# Fitting an antibody to an acidic surface on an ABM domain

An acidic protein surface poses a chemical problem for a binder. Carboxylates are well solvated, so covering them is costly unless hydrogen bonds or opposite charges replace the lost water. The site considered here, on an ABM domain-containing protein from Halobacteria, combines acidic loops with helices bearing aromatic, aliphatic and charged side chains. The structures and the effect of each change are inferred by computation, not measured.

Target sequence: MADIVLTRQKVSDGKVPRLKEWMSEIQNREDEAIETLKGGMHAETAFLEHTEDGDFLVYYMKADDIEQAYKAFEDSPHEIDKEHKAVMRDVLETGENVGDFELLYHLSNPEQR

Starting antibody Fv: VH: QVQLQESGPGLVKPSETLSLTCTVSGFSLFFRSWHWVRQAPGKGLEWLGVIGQFGIESYNTPFTSRLTISVDTSKNQFSLKLSSVTAADTAVYYCARRLKGAFVHWGQGTLVTVSS VL: EIVLTQSPDFQSVTPKEKVTITCRASQSVSKYLHWYQQKPDQSPKLLIKHASTLQSGIPSRFSGSGSGTDFTLTINSLEAEDAATYYCQQNWKKPVTFGQGTKLEIK

This is the structural model for those sequences.
């Protein structure tokens, strides 16, 4: 059964432009980014949330085993993952998940993937 | 119930590396942030740093050259290493979990004395 | 770095009195200011988060107010068990910082 998670991390003041630049770079390097997903990540989607309390990076992730996928990312030999970590250290306040989400349900249309 | 427990040597020699482990029970380390805070005898609380999502660490400025925080997910533990210690590093060390900005869960604390 | 300055540093108080502790931030922290109680040889305990939200299990005699730079923790009718050191903490900007503490003792 797949794991579904949603996380929320605060973006440092003045760092939204750098974050957007990096996310665009990931899209320009799609072949390389997709290769990092083959370790069991079904989907990864990032959102930027604008609020009166600041801006937040919100991730939706779906994986067969999300803990294993995170360990693979932590130990990743891929340059794009190393670059991602470096950018996240630069643009996030602390990198901590400040979200408090409870999954209620997840539906997938078996005829569309 | 989330429980945090610090462990490690209570006595460390000057110039050596202070090494502590926080064991987390009742909760997975993933998707949370794990902090170290210390308190010198008779003094206030001082935030040392955090390891957050994806193994991304952030340190308080005075400690950036000496402090390493890491995670061992197979043991559900996170660790602190503080190199080149002096008597000024004598303190009670707490591991803690922050939720929505506030430190909701604390370990009981462990005293580390730096002495020759 | 945001400096939090508490007042007073120390206060000797009589049971049943109203006690007020202030925390002033060197720059605005909006409502991202939290209060902790620490008794001797114990870990800090969260009392109030986001300036005014009382934590579950904390007696209603505790309350908090303020936003921006000026915050107040109030104990409406002090009890002997409230003798402790109290800390404010902000998480608006890195690094996370604490106030220097306010020690309350019972007369």
């Amino acid at each position: 059964m797949a794991d579904i998670v949603l996380t929320r991390q605060k973006v440092s003041d003045g760092k939204v432009p750098r974050l957007k630049e990096w996310m665009s770079e990931i899209q320009n390097r799609e072949d390389e980014a997709i290769e990092t997903l083959k370790g069991g990540m079904h989907a990864e989607t990032a959102f930027l949330e604008h609020t009166e309390d600041g801006d937040f990076l919100v991730y939706y992730m779906k994986a067969d085993d999300i803990e294993q996928a995170y360990k693979a990312f932590e130990d990743s030999p891929h340059e794009i993952d190393k670059e991602h970590k470096a950018v996240m250290r630069d643009v996030l306040e602390t990198g901590e998940n400040v979200g408090d989400f409870e999954l209620l349900y997840h539906l997938s249309n078996p005829e569309q993937r | 119930q989330v429980q945090l427990q610090e462990s490690g040597p209570g006595l460390v020699k000057p110039s050596e590396t202070l090494s502590l482990t926080c064991t987390v029970s009742g909760f997975s380390l993933f998707f949370r942030s794990w902090h170290w805070v210390r308190q010198a005898p008779g003094k206030g609380l001082e935030w040392l740093g955090v390891i957050g999502q994806f193994g991304i660490e952030s340190y308080n400025t005075p400690f950036t050259s000496r402090l390493t925080i890491s995670v061992d997910t197979s043991k559900n533990q996170f660790s602190l290493k503080l190199s080149s210690v002096t008597a000024a590093d004598t303190a009670v060390y707490y591991c803690a979990r922050r939720l929505k900005g506030a430190f909701v869960h604390w370990g009981q604390g462990t005293l580390v004395t730096v002495s020759s | 770095e945001i400096v939090l300055t508490q007042s007073p540093d120390f206060q000797s108080v009589t049971p049943k009195e109203k006690v007020t502790i202030t925390c002033r931030a060197s720059q605005s922290v909006s409502k991202y200011l939290h209060w902790y109680q620490q008794k001797p040889d114990q870990s800090p305990k969260l009392l109030i988060k986001h300036a005014s939200t009382l934590q579950s299990g904390i007696p209603s005699r505790f309350s908090g107010s303020g936003s921006g730079t000026d915050f107040t923790l109030t104990i409406n009718s002090l009890e002997a068990e409230d003798a402790a050191t109290y800390y404010c903490q902000q998480n608006w900007k890195k690094p996370v910082t604490f106030g220097q503490g306010t020690k309350l003792e019972i007369k």

Antibody residues are marked HC (heavy chain) or LC (light chain), and unmarked residues belong to the target. Numbering runs sequentially along each chain. Each round alters the baseline, meaning the best design so far, and is judged against it.

## The heavy-chain loops

Round 1 changes HC phenylalanine 30 to tyrosine and HC phenylalanine 31 to isoleucine, both in CDR-H1. The first ring rests on Glu67 and Tyr70, the second on Val5, Ile66 and Tyr70. Predicted binding is essentially unchanged, and the baseline stays. HC Tyr30 keeps the same partners, whereas HC Ile31 only grazes the target, suggesting that the second ring's packing is dispensable.

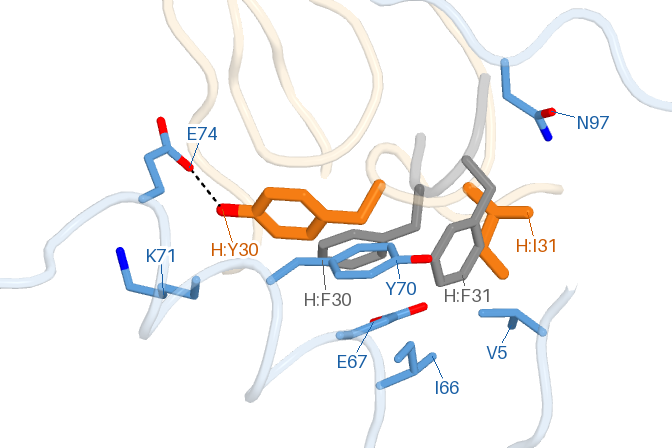
HC phenylalanine 30 to tyrosine and phenylalanine 31 to isoleucine near Ile66, Glu67 and Tyr70, with old side chains gray, new ones orange and target residues blue. In every panel, a dashed line is a polar contact in that particular model; some don't hold up in repeat predictions, and the text doesn't count them.

Round 2 changes HC phenylalanine 30 to glycine and, in CDR-H2, HC valine 50 to tryptophan. The ring lies against Glu67 and Tyr70, the valine against Thr94. In this variant, predicted recognition of the target is poorer, and the pair is dropped. No reliable pose emerges, so lost packing, a looser backbone and crowding by tryptophan all remain possible causes.

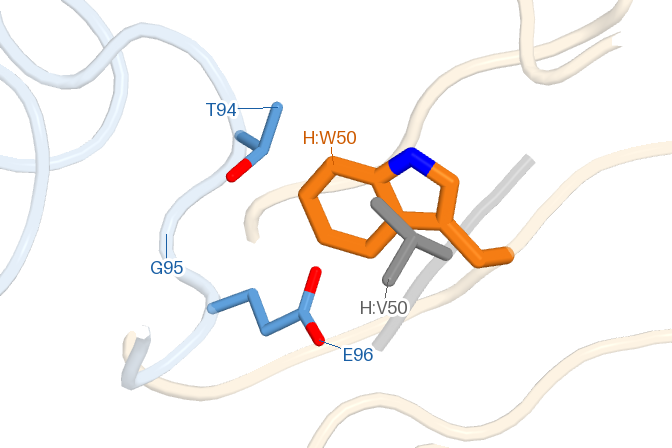
HC valine 50 to tryptophan beside Thr94, Gly95 and Glu96.

Round 3 changes HC phenylalanine 54 to tyrosine and HC glycine 55 to glutamate in CDR-H2. The phenylalanine contacts Tyr59, Met61, Tyr70 and Phe73, while the glycine brushes Arg89. The pair improves predicted binding and enters the baseline. The pose shifts: HC Tyr54 lies against Phe73, Lys85, Met88 and Leu92, HC Glu55 forms a salt bridge with Lys85, and both make backbone hydrogen bonds to Arg89. The reseated ring and the charge pair may each contribute.

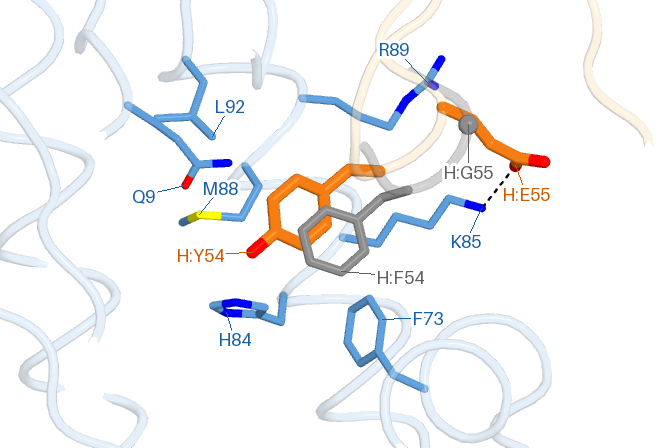
HC phenylalanine 54 to tyrosine and glycine 55 to glutamate near Phe73, Lys85 and Arg89, with the old binder laid onto the new pose.

Round 4 changes HC glycine 52 to alanine, at a CDR-H2 position that scarcely reaches Thr94. The computed verdict is likely better binding, and the alanine is kept. It packs against Gly95 and Glu96. A methyl group plausibly fills a small gap beside this target loop, and it may also restrain the antibody backbone.

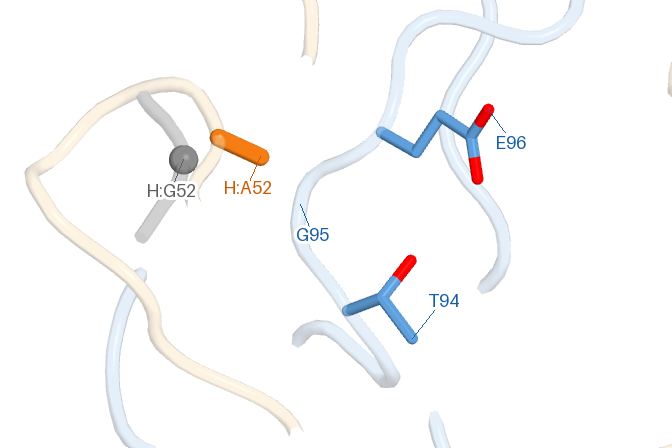
HC glycine 52 to alanine beside Thr94, Gly95 and Glu96.

Round 5 changes HC leucine 99 to lysine and HC glycine 101 to aspartate in CDR-H3. The leucine grazes Asp100, and the glycine has no stable partner. Given these changes, binding is expected to improve, and both are carried forward. HC Lys99 makes no persistent contact here and HC Asp101 only brushes Val98, so the contacts leave the gain unexplained.

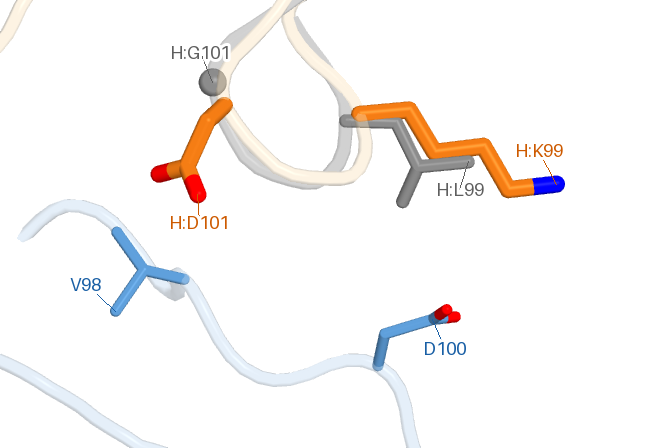
HC leucine 99 to lysine and glycine 101 to aspartate near Val98 and Asp100.

Round 6 changes HC alanine 52 to leucine, where the methyl group meets Gly95 and Glu96. Predicted binding is greatly weakened relative to the baseline, and alanine stays. The complex cannot be placed with confidence, but a reasonable inference is that the space is too shallow for leucine.

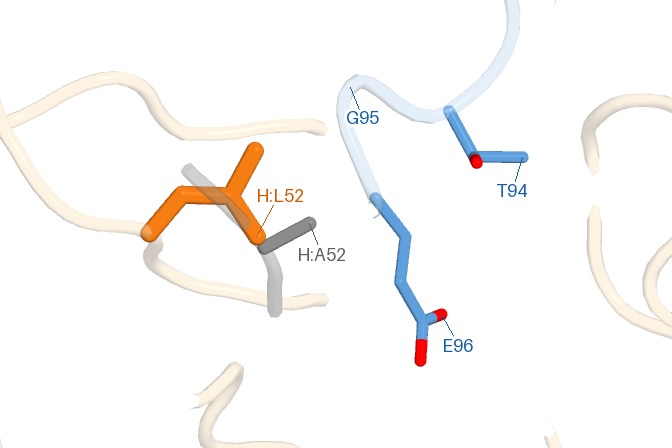
HC alanine 52 to leucine beside Thr94, Gly95 and Glu96.

Round 7 changes HC lysine 100 to glycine, removing a CDR-H3 side chain that lies against the target's Asp100 and forms a salt bridge with it. In the glycine variant, predicted recognition is better, and it becomes the baseline. HC Gly100 skims the loop from Asn97 to Asp100, framework residue LC Lys49 takes over the salt bridge, and HC Arg98 gains packing against Glu96. Removing the long side chain may let the surfaces settle together while the carboxylate remains paired.

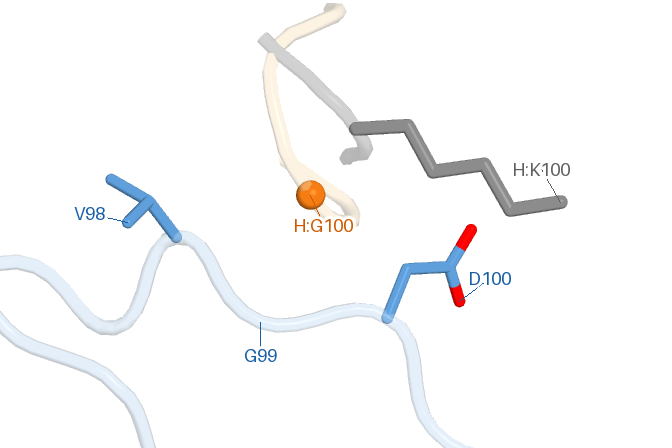
HC lysine 100 to glycine near the target's Val98, Gly99 and Asp100.

Round 8 returns HC tyrosine 54 to phenylalanine, taking the hydroxyl from the ring that contacts Phe73, Lys85, Met88 and Leu92. The change weakens predicted binding, so tyrosine remains. Phenylalanine keeps those partners, although the LC Lys49 salt bridge and the HC Arg98 packing disappear. The comparison isolates a benefit from the hydroxyl, which the local contacts do not explain.

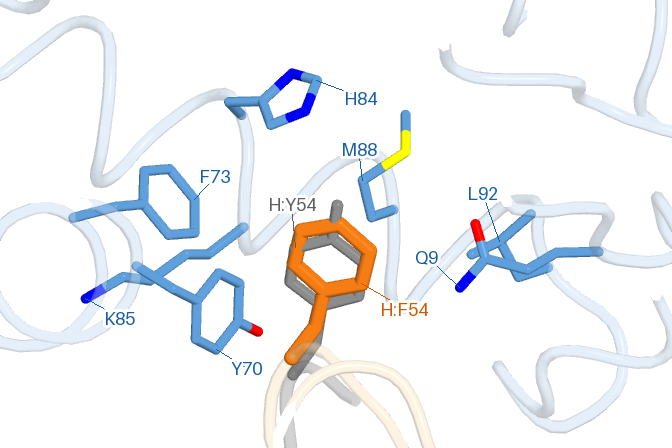
HC tyrosine 54 to phenylalanine among Tyr70, Phe73, His84 and Met88.

## The light-chain edge and the helical face

Round 9 changes LC serine 30 to asparagine in CDR-L1, where the serine lightly touches Asp53. The computed verdict is likely no change, and the baseline stands. The asparagine does form a hydrogen bond to Asp53, but this may do little more than replace a bond to water.

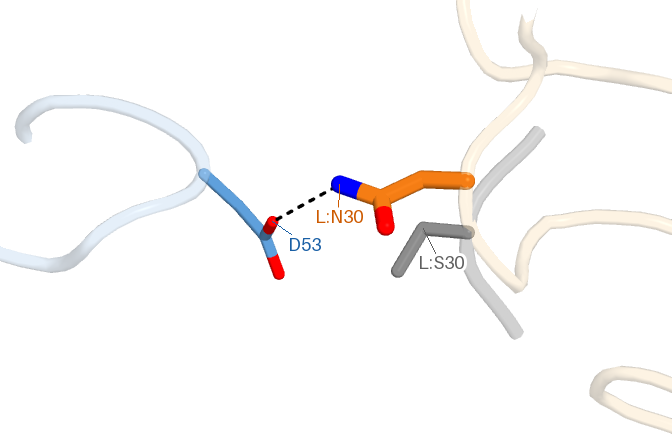
LC serine 30 to asparagine beside Asp53.

Round 10 changes HC phenylalanine 31 to valine. In this baseline the ring sits against Met61, Ile66 and Tyr70. Given the smaller side chain, binding is expected to be about the same, and the change is not adopted. HC Val31 has no lasting target contact. As in round 1, an apparently well-packed ring seems to add little.

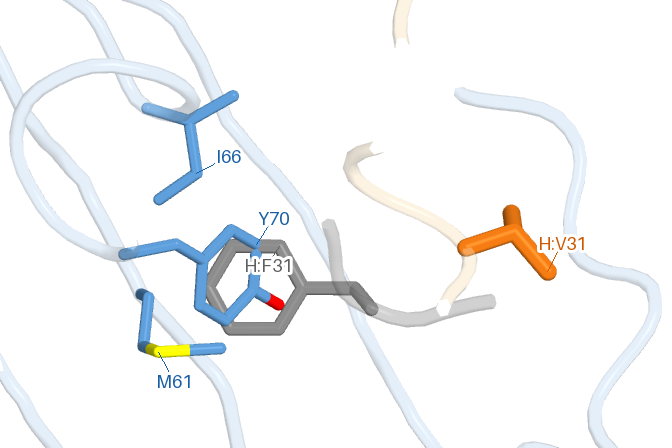
HC phenylalanine 31 to valine near Met61, Ile66 and Tyr70.

Round 11 combines HC tyrosine 54 to valine, HC serine 58 to threonine, HC arginine 98 to valine and LC tyrosine 32 to asparagine. The old residues respectively occupy the patch around Phe73 and Met88, graze Thr94, pair with Glu96 and hydrogen-bond to Asp53. Predicted binding is weakened relative to the baseline, and all are discarded. HC Val54 reaches only Phe73, HC Val98 and LC Asn32 lose their partners, and HC Thr58 packs against Thr94. The losses probably outweigh that gain, but their shares cannot be separated.

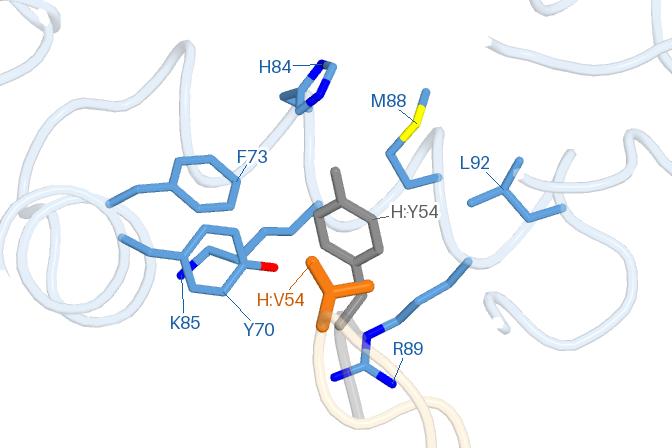
HC tyrosine 54 to valine among Phe73, Lys85, Met88 and Leu92.

## CDR-H2 and the surrounding loops

Round 12 changes HC alanine 52 to leucine and HC serine 58 to histidine. The alanine sits against Gly95 and Glu96, and the serine brushes Thr94. In this variant, predicted recognition is far poorer, and the baseline holds. HC His58 hydrogen-bonds to the Thr94 backbone and HC Leu52 still meets the loop, but HC Ser33 and HC Val50 lose their packing against Glu96. Since leucine alone is damaging in round 6, it probably wedges these neighbors away.

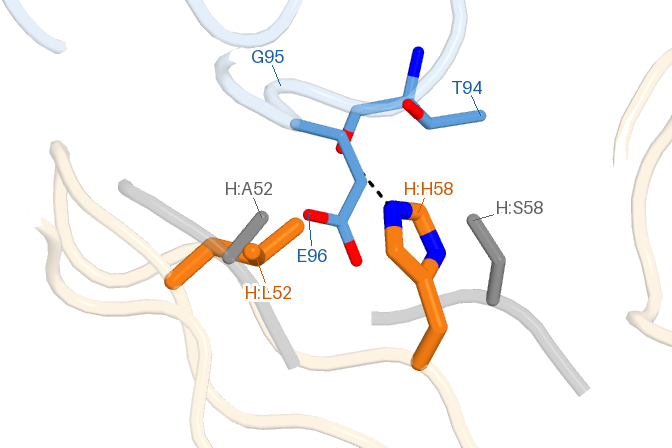
HC alanine 52 to leucine and serine 58 to histidine beside Thr94, Gly95 and Glu96.

Round 13 changes HC tyrosine 54 to aspartate and HC glutamate 55 to glutamine. Both old residues make backbone hydrogen bonds to Arg89, and the ring covers the patch around Phe73 and Met88. The pair sharply weakens predicted binding and is rejected. In a shifted pose, HC Asp54 just reaches Gln9 and HC Gln55 rests on Glu74. A small carboxylate presumably suits the largely nonpolar patch badly, although the glutamine may share responsibility.

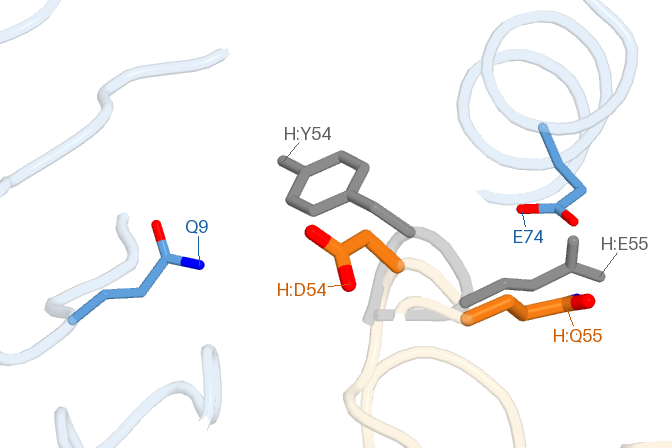
HC tyrosine 54 to aspartate and glutamate 55 to glutamine near Gln9 and Glu74, with the old binder laid onto the new pose.

Round 14 changes HC valine 104 to proline, at a CDR-H3 position with no stable target contact. The computed verdict is likely no change, and valine stays. Proline also makes no lasting contact. A salt bridge that HC Lys99 has by now formed with Asp100 is lost, apparently at little net cost.

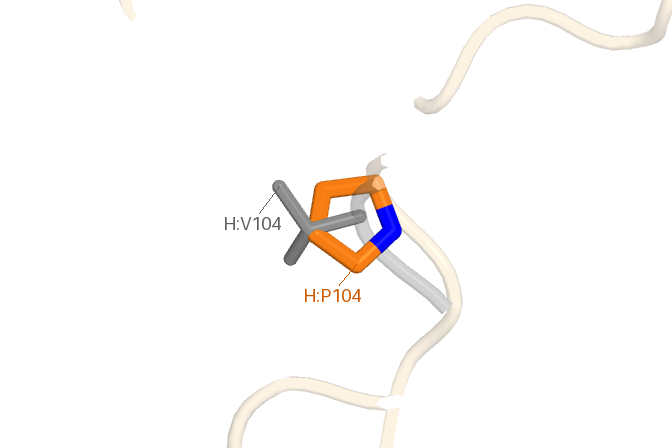
HC valine 104 to proline, with no target residue close enough to draw.

Round 15 combines HC leucine 29 to isoleucine, HC glutamate 55 to aspartate, LC serine 30 to asparagine and LC proline 95 to tyrosine. The glutamate has a backbone hydrogen bond to Arg89 and the serine grazes Asp53, while the CDR-H1 leucine and CDR-L3 proline lack stable partners. Given this set, binding is expected to improve, and it becomes the baseline.

HC Asp55 keeps the backbone bond and restores the Lys85 salt bridge seen in round 3, despite lying near the like-charged Glu74. LC Asn30 bonds to Asp53, while HC Ile29 and LC Tyr95 remain disengaged. The salt bridge is a plausible contributor, since the asparagine alone is neutral in round 9, but effects on loop shape cannot be excluded.

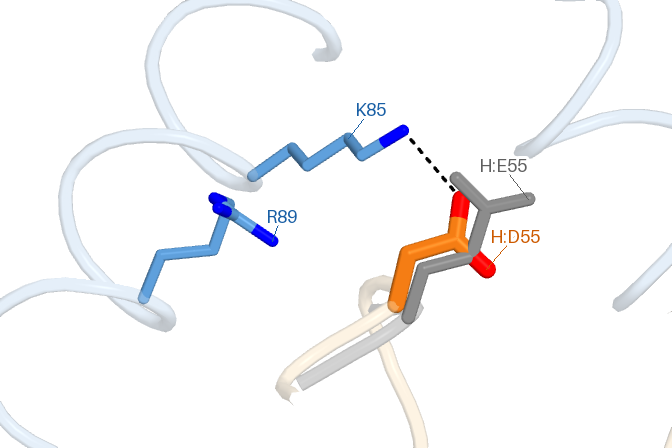
HC glutamate 55 to aspartate beside Lys85 and Arg89.

Round 16 changes HC alanine 52 to lysine, replacing the methyl group that lies against Gly95 and the acidic Glu96. Predicted binding is greatly weakened relative to the baseline, which is retained. No dependable pose results. As with leucine, size is the likely obstacle, and a complementary charge does not appear to compensate.

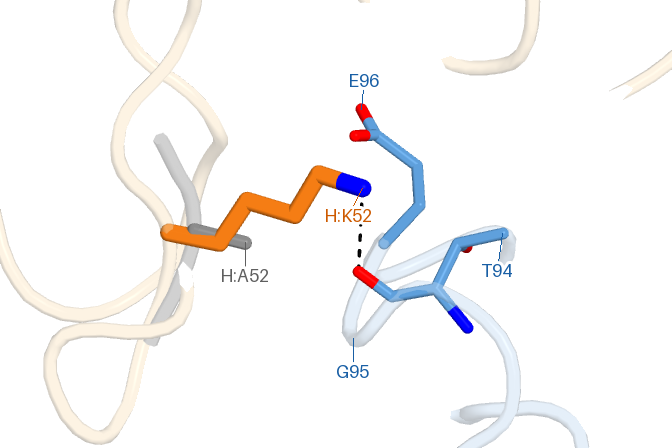
HC alanine 52 to lysine beside Thr94, Gly95 and Glu96.

Round 17 changes HC phenylalanine 30 to tyrosine on its own. The ring now contacts Glu67, Tyr70 and Lys71. In the tyrosine variant, predicted recognition is intact but no better, so phenylalanine stays. The same partners are kept, and the hydroxyl seems to find no useful interaction.

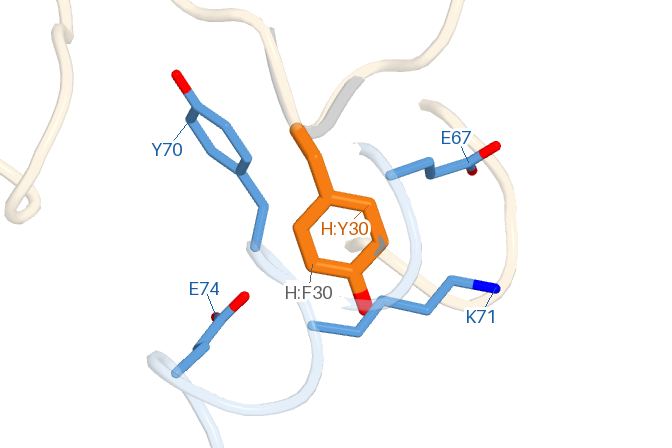
HC phenylalanine 30 to tyrosine near Glu67, Tyr70, Lys71 and Glu74.

Round 18 changes HC serine 58 to leucine, where CDR-H2 skims Glu93 and Thr94. The change has no clear effect on predicted binding and is not kept. Leucine itself only brushes Thr94, so it probably buries too little surface to matter.

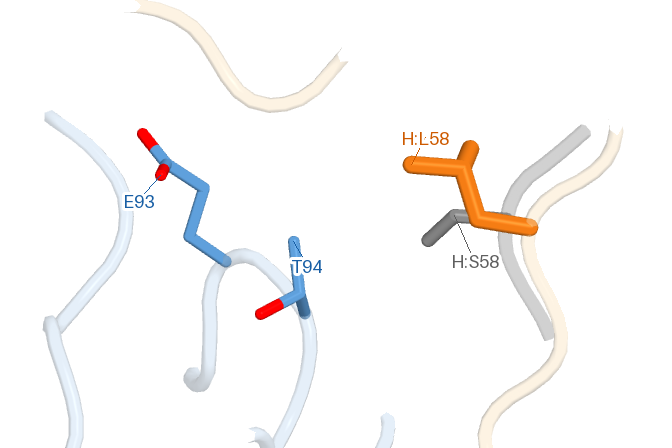
HC serine 58 to leucine beside Glu93 and Thr94.

## The interface as a whole

The best design is the baseline from round 15, which also carries the changes from rounds 3, 4, 5 and 7. It is predicted to bind far better than the starting antibody, with a confidently modelled interface.

Final sequence: VH: QVQLQESGPGLVKPSETLSLTCTVSGFSIFFRSWHWVRQAPGKGLEWLGVIAQYDIESYNTPFTSRLTISVDTSKNQFSLKLSSVTAADTAVYYCARRKGDAFVHWGQGTLVTVSS VL: EIVLTQSPDFQSVTPKEKVTITCRASQSVNKYLHWYQQKPDQSPKLLIKHASTLQSGIPSRFSGSGSGTDFTLTINSLEAEDAATYYCQQNWKKYVTFGQGTKLEIK

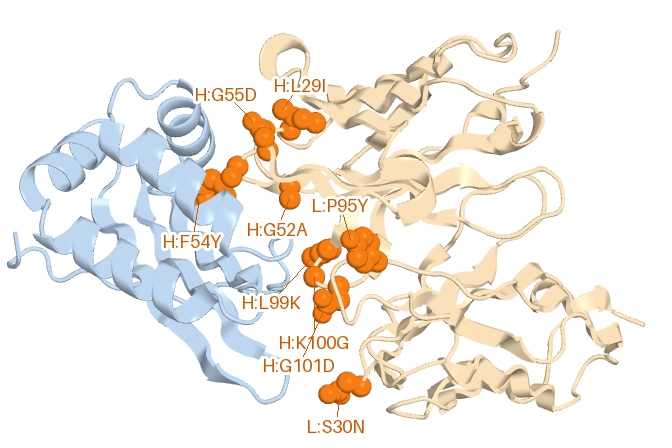
The final complex, with the target pale blue, the binder pale orange and side chains that differ from the start as orange spheres.

The predictions favor an interface built around CDR-H2. HC position 54 does best with tyrosine against Phe73, Lys85, Met88 and Leu92, accompanied by an acidic HC residue 55 within reach of Lys85. At HC position 52, alanine suits the close approach to Gly95 and Glu96 better than glycine does.

Around this center, the favored design gives the target's carboxylates partners: HC Arg98 for Glu96, LC Lys49 for Asp100, LC Lys93 for Asp13, and LC Asn30 and LC Tyr32 for Asp53, although none is individually shown to be essential. Glycine is preferred to lysine at HC position 100. HC position 30 accepts phenylalanine or tyrosine, and HC position 31 tolerates smaller aliphatic residues. Above all, the predictions argue against bulky side chains at HC position 52 and against combinations that replace the ring at HC position 54 with a small or acidic residue.